# Editing a nanobody against an ester cyclase

The target was an ester cyclase from Actinomycetes: MHQELRDFYRLYLEMVNSHEFARIGEFFHDTIDFNGTSLTRDDMAAWMRGNIAAVPDLWLTADEPIVEGSRLAVRIIISGTPQQEWLGLAPNGATVTFSETAFYEVEEGRFRSIRNLMDMDSLRAQLLA

The starting nanobody, numbered sequentially along its chain: QVQLVESGGGLVQTGDSLRLSCAASGRTDSPFIMGWFRQAPGKERELVAAILVESGSTYYADFAKGRFTISRDNAKNMLYLRMSSLKPEDTAVYYCAAANMFGDVSRPRYYAYWGQGTQVTVSS

Computed backbone of the complex, before any changes:
Amino acid sequence: MHQELRDFYRLYLEMVNSHEFARIGEFFHDTIDFNGTSLTRDDMAAWMRGNIAAVPDLWLTADEPIVEGSRLAVRIIISGTPQQEWLGLAPNGATVTFSETAFYEVEEGRFRSIRNLMDMDSLRAQLLA
Amino acid sequence: QVQLVESGGGLVQTGDSLRLSCAASGRTDSPFIMGWFRQAPGKERELVAAILVESGSTYYADFAKGRFTISRDNAKNMLYLRMSSLKPEDTAVYYCAAANMFGDVSRPRYYAYWGQGTQVTVSS
Repeated sequence: MHQELRDFYRLYLEMVNSHEFARIGEFFHDTIDFNGTSLTRDDMAAWMRGNIAAVPDLWLTADEPIVEGSRLAVRIIISGTPQQEWLGLAPNGATVTFSETAFYEVEEGRFRSIRNLMDMDSLRAQLLA
Repeated sequence: QVQLVESGGGLVQTGDSLRLSCAASGRTDSPFIMGWFRQAPGKERELVAAILVESGSTYYADFAKGRFTISRDNAKNMLYLRMSSLKPEDTAVYYCAAANMFGDVSRPRYYAYWGQGTQVTVSS
């Protein structure tokens, strides 16, 4: 059980990092609860493609997931060099590195809910410098 | 780099209808959520309605359900709020807002772009 969810998360990050967003249905239900808002699978894919358009070298790594039952908690390190406005912040040529903490619920082999928080203070400091 | 400019506010009477418009310019393909917020004197800014750009799904505050309609015209880069059956408690500055990341659509902090606001005053 726990190894299956860790393997699932590893494959998910591989899909994200390889930009294979046509595969999003392998990891997401038709709709998911994202921070209290119901999003479709297509909403999520559009968001991921928008991030890559702004940050073509975007790369995510993760600490080993903490798993309990059907839930995961993950610390993610995000790196990349924004080429255009991203998350409301103008690029300045810097390669940024910052963290995200995310909690997931997996149901029947796909994400059902995500609760995340990105370290926006760190991102702002790097892009406003 | 999205600029938002609201228009259509004004003084109206209880029971009237009003349409607010928001013209978007700049990188108008970057937002994932667009919405209308309002702020009455002495109160916090609150969600009126939001729309998800990709799916077209809409969200309404309880006070807006059945009276207000949010819509988008992609060709014109316009966001609209049609308000009907207006009441004195709808008096507020109305703001157009856009987010380029997902979060709780009702929370102002997730919206990176804001207009300057348009005043709506509803008299009894």

All structures and shifts in binding were computed, not measured.

## Phe102 to leucine

Leucine in place of Phe102, in the binder's CDR3, left the score about level. Leucine kept the ring's contacts with target Phe34, Leu39 and Trp47 and lost the one with Asp43, suggesting that this hydrophobic patch did not require an aromatic partner. The starting design remained the template.

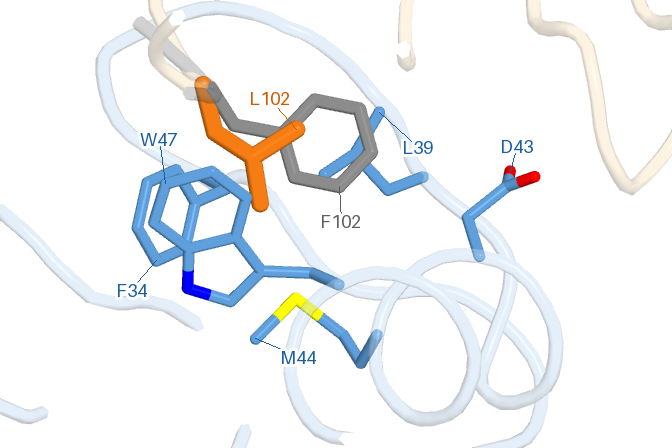
Leucine (orange) in place of Phe102 (gray), with target Phe34, Leu39, Asp43 and Trp47 in blue. Here and below, any dashes link polar atoms that lie close in one sampled model; only those that persist from model to model count as bonds in the text.

## Arg27 to glutamine, Phe32 to aspartate

Glutamine in place of Arg27 and aspartate in place of Phe32, both in CDR1, made a variant far inferior by the score. Arginine had hydrogen-bonded to target Gln84, and phenylalanine had rested against Ala46 and Trp47. No reliable complex emerged, and either edit could have been responsible.

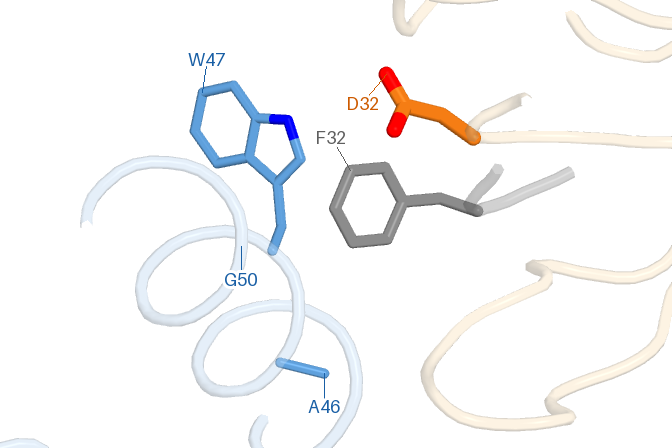
Aspartate in place of Phe32, near target Ala46, Trp47 and Gly50.

## Phe32 to glutamine

Glutamine in place of Phe32, alone, was also far inferior, leaving the binder's placement uncertain. A polar amide probably could not replace the ring's packing against target Ala46 and Trp47.

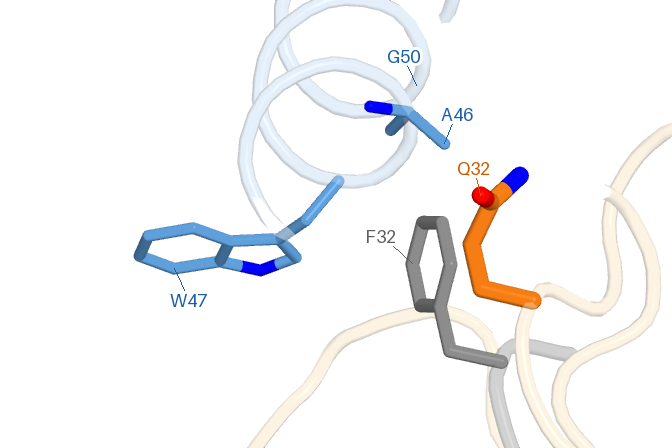
Glutamine in place of Phe32, near target Ala46, Trp47 and Gly50.

## Asn100 to tyrosine

With tyrosine in place of Asn100 in CDR3, the score hardly moved. Asparagine had lain against target Leu87, whereas tyrosine only grazed Leu87 and Trp47. Binder Arg27 traded its bond to target Gln84 for a salt bridge with Glu85. The edit was not kept.

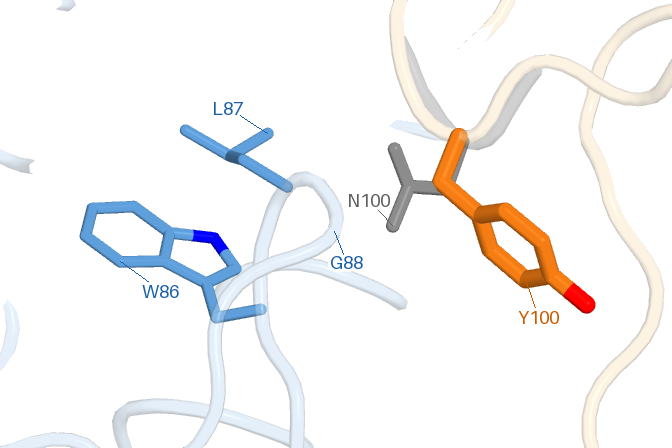
Tyrosine in place of Asn100, beside target Trp86, Leu87 and Gly88.

## Ser55 to threonine, Gly103 to lysine

Threonine in place of Ser55 in CDR2, with lysine in place of Gly103 in CDR3, proved superior by the score. Both positions lost backbone hydrogen bonds, but threonine kept a side-chain bond to target Asp43 and added packing there, while lysine brushed the surface around Asn35 and Asn116. Binder Ser57 and Tyr59 also gained bonds to Asp43. That cluster of hydroxyls around the carboxylate may explain the gain, though neither edit could be credited alone. This variant became the template.

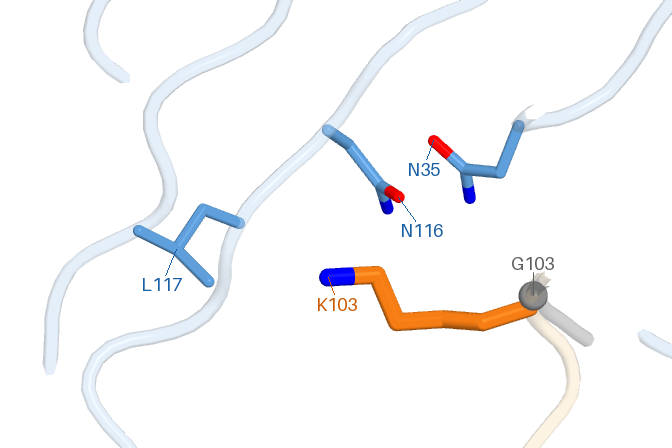
Lysine in place of Gly103, with target Asn35, Asn116 and Leu117.

## Phe32 to tryptophan, Ser57 to tyrosine

Tryptophan in place of Phe32 and tyrosine in place of Ser57 were together far inferior by the score. The old residues had packed against target Trp47 and bonded to Asp43, respectively. Either larger side chain might have crowded that helix, but there was no dependable model to check.

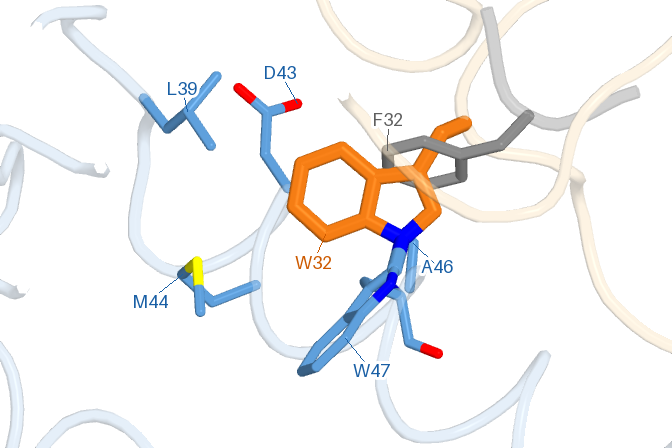
Tryptophan in place of Phe32, with target Asp43, Ala46 and Trp47.

## Leu52 to glycine

Glycine in place of Leu52, in CDR2, gave a far inferior variant with no convincing bound arrangement. In the template, leucine lay against target Asp43. Removing its side chain presumably cost that packing and may have loosened the loop.

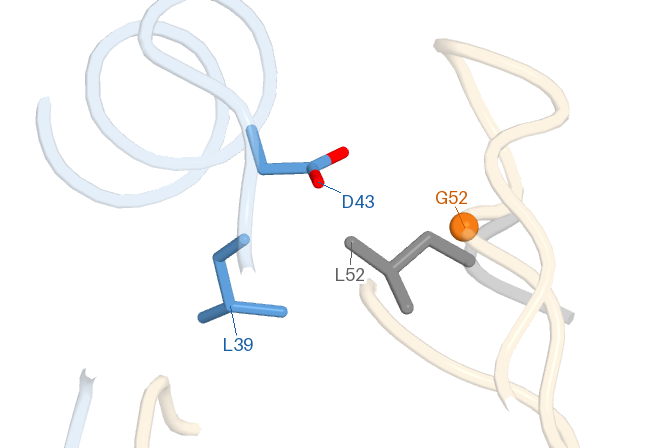
Glycine in place of Leu52, beside target Leu39 and Asp43.

## Phe102 to leucine, on the edited template

Leucine in place of Phe102 was this time superior by the score, and was carried forward. It held target Phe34, Leu39 and Trp47 while giving up Thr37. The contacts did not explain the gain, but the edit's value apparently depended on Thr55, Lys103 or both.

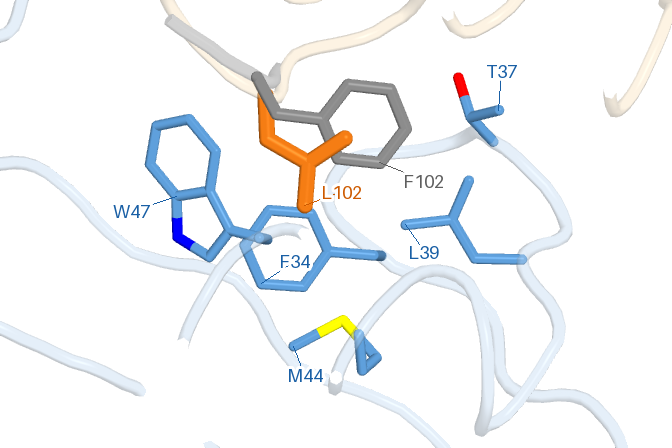
Leucine in place of Phe102, among target Phe34, Thr37, Leu39 and Trp47.

## Thr55 to valine

By the score, valine in place of Thr55 was far inferior, and the binder could not be placed reliably. Valine has nearly threonine's shape but no hydroxyl, so losing the hydrogen bond to target Asp43 was the likely cause.

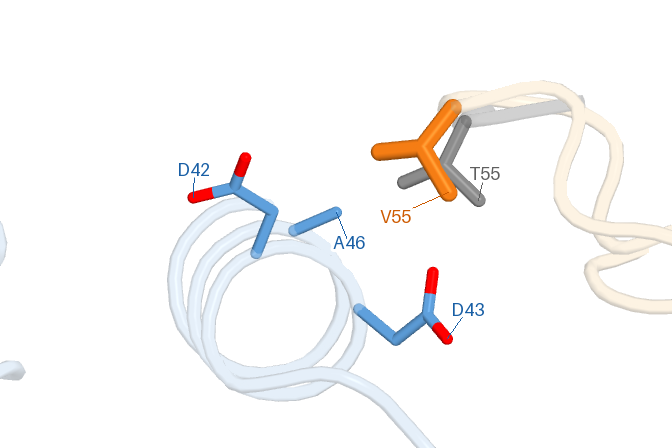
Valine in place of Thr55, near target Asp42, Asp43 and Ala46.

## Tyr113 to valine

Valine in place of Tyr113, at the end of CDR3, scored on a par with the template and was not adopted. Tyrosine had only skimmed target Glu85 and Gly88, and valine made no lasting contact, so little seemed to rest on this position.

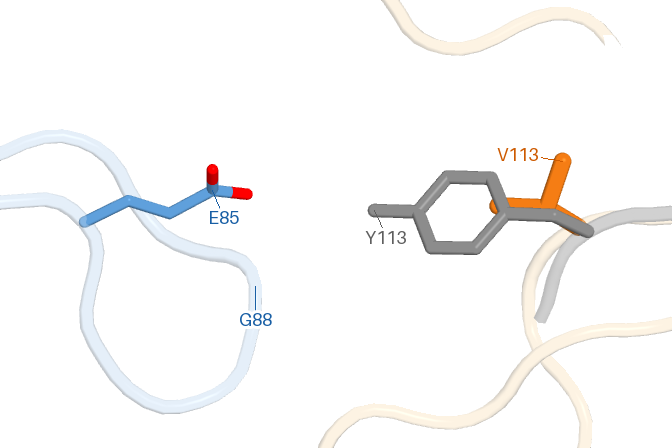
Valine in place of Tyr113, with target Glu85 and Gly88.

## Thr55 to asparagine

Asparagine in place of Thr55 came out far inferior by the score, without a trustworthy complex. Its amide can donate hydrogen bonds, but perhaps not with the reach and geometry that let threonine both bond to and pack against target Asp43.

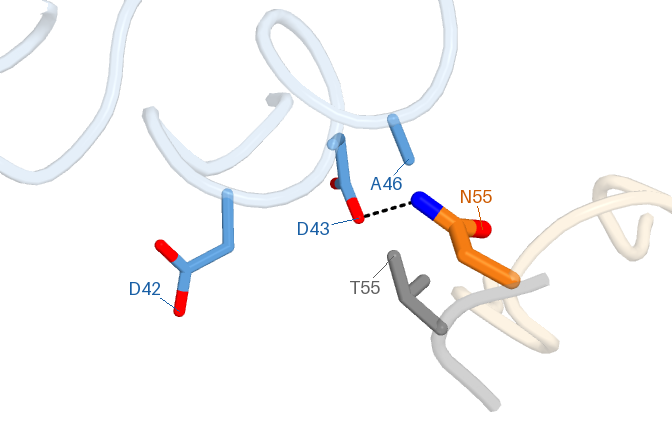
Asparagine in place of Thr55, near target Asp42, Asp43 and Ala46.

## Leu102 to tyrosine

The variant with tyrosine in place of Leu102 was far inferior by the score. Tyrosine retained target Phe34, Leu39 and Trp47 and even bonded to the Asp43 backbone, while binder Arg27 lost a salt bridge to target Glu85. Burying a hydroxyl in this hydrophobic patch may have cost more than the new bond returned.

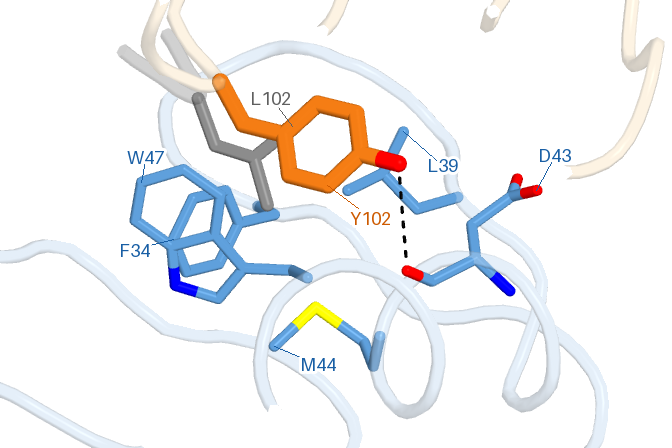
Tyrosine in place of Leu102, among target Phe34, Leu39, Asp43 and Trp47.

## Leu102 to phenylalanine, Asp104 to glycine

Phenylalanine in place of Leu102, paired with glycine in place of Asp104, was inferior by the score. The ring regained target Thr37, position 104 lost a light touch on Asn35, and binder Val105 lost its backbone hydrogen bond to Thr37. Undoing the leucine edit, making CDR3 more flexible, or both could account for the drop.

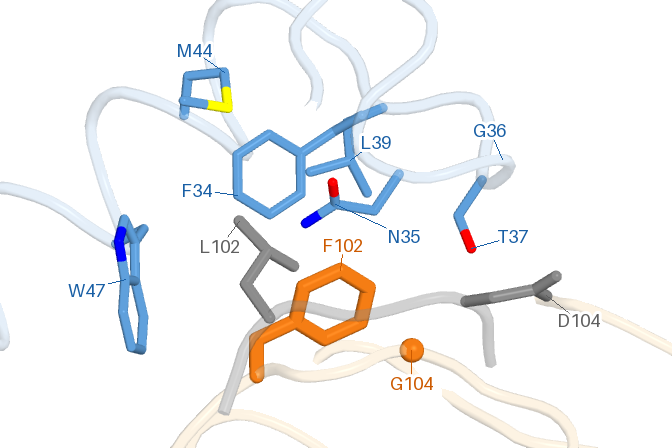
Phenylalanine in place of Leu102 and glycine in place of Asp104, with target Phe34, Asn35, Thr37 and Trp47.

## Ser57 to isoleucine, Asn100 to phenylalanine

Combining isoleucine in place of Ser57 with phenylalanine in place of Asn100 gave a far inferior score and no credible placement. Serine had bonded to target Asp43, and asparagine had sat against Leu87 and Gly88. Since an earlier template had tolerated tyrosine at 100, suspicion fell on the lost serine hydroxyl, though that edit was never isolated.

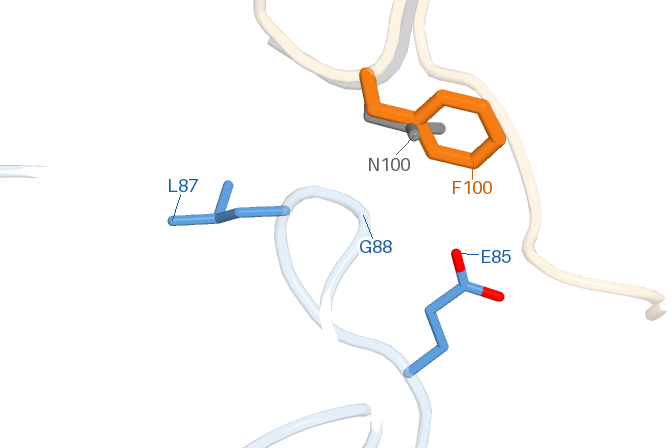
Phenylalanine in place of Asn100, overlaid on the earlier design's pose, with target Glu85, Leu87 and Gly88.

## Lys103 to histidine

Histidine in place of Lys103 was superior by the score and was kept. Lysine had hydrogen-bonded to the backbone of target Asn116, whereas histidine settled against Asn35. A compact ring may have suited this surface better than a long, flexible, charged chain.

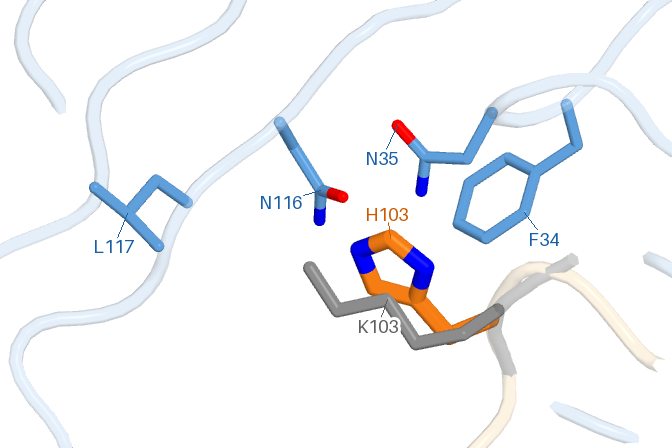
Histidine in place of Lys103, with target Phe34, Asn35, Asn116 and Leu117.

## The combined edits

The best design carried threonine in place of Ser55, leucine in place of Phe102 and histidine in place of Gly103. It was far superior to the start by the score, and its interface was predicted with confidence.

Its sequence: QVQLVESGGGLVQTGDSLRLSCAASGRTDSPFIMGWFRQAPGKERELVAAILVETGSTYYADFAKGRFTISRDNAKNMLYLRMSSLKPEDTAVYYCAAANMLHDVSRPRYYAYWGQGTQVTVSS

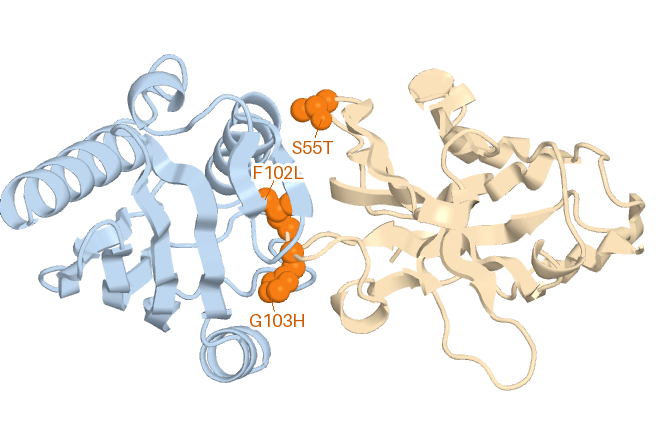
The final complex, with the target pale blue, the binder pale orange and the changed side chains as orange spheres.

The predictions favored a binder that surrounded target Asp43 with hydroxyls from Thr55, Ser57 and Tyr59, supported by packing from Leu52. They also favored nonpolar side chains on the hydrophobic patch, with binder Leu102 against target Phe34, Leu39 and Trp47, and binder Phe32 against Trp47. Histidine was preferred to lysine at 103, beside target Asn35, while binder Val105 supplied a backbone bond to target Thr37.

For predicted binding, the edits to avoid were polar residues at 32, glycine at 52, valine or asparagine at 55, and tyrosine at 102. Bulky residues at 57 also looked unfavorable, though they were tried only in paired edits.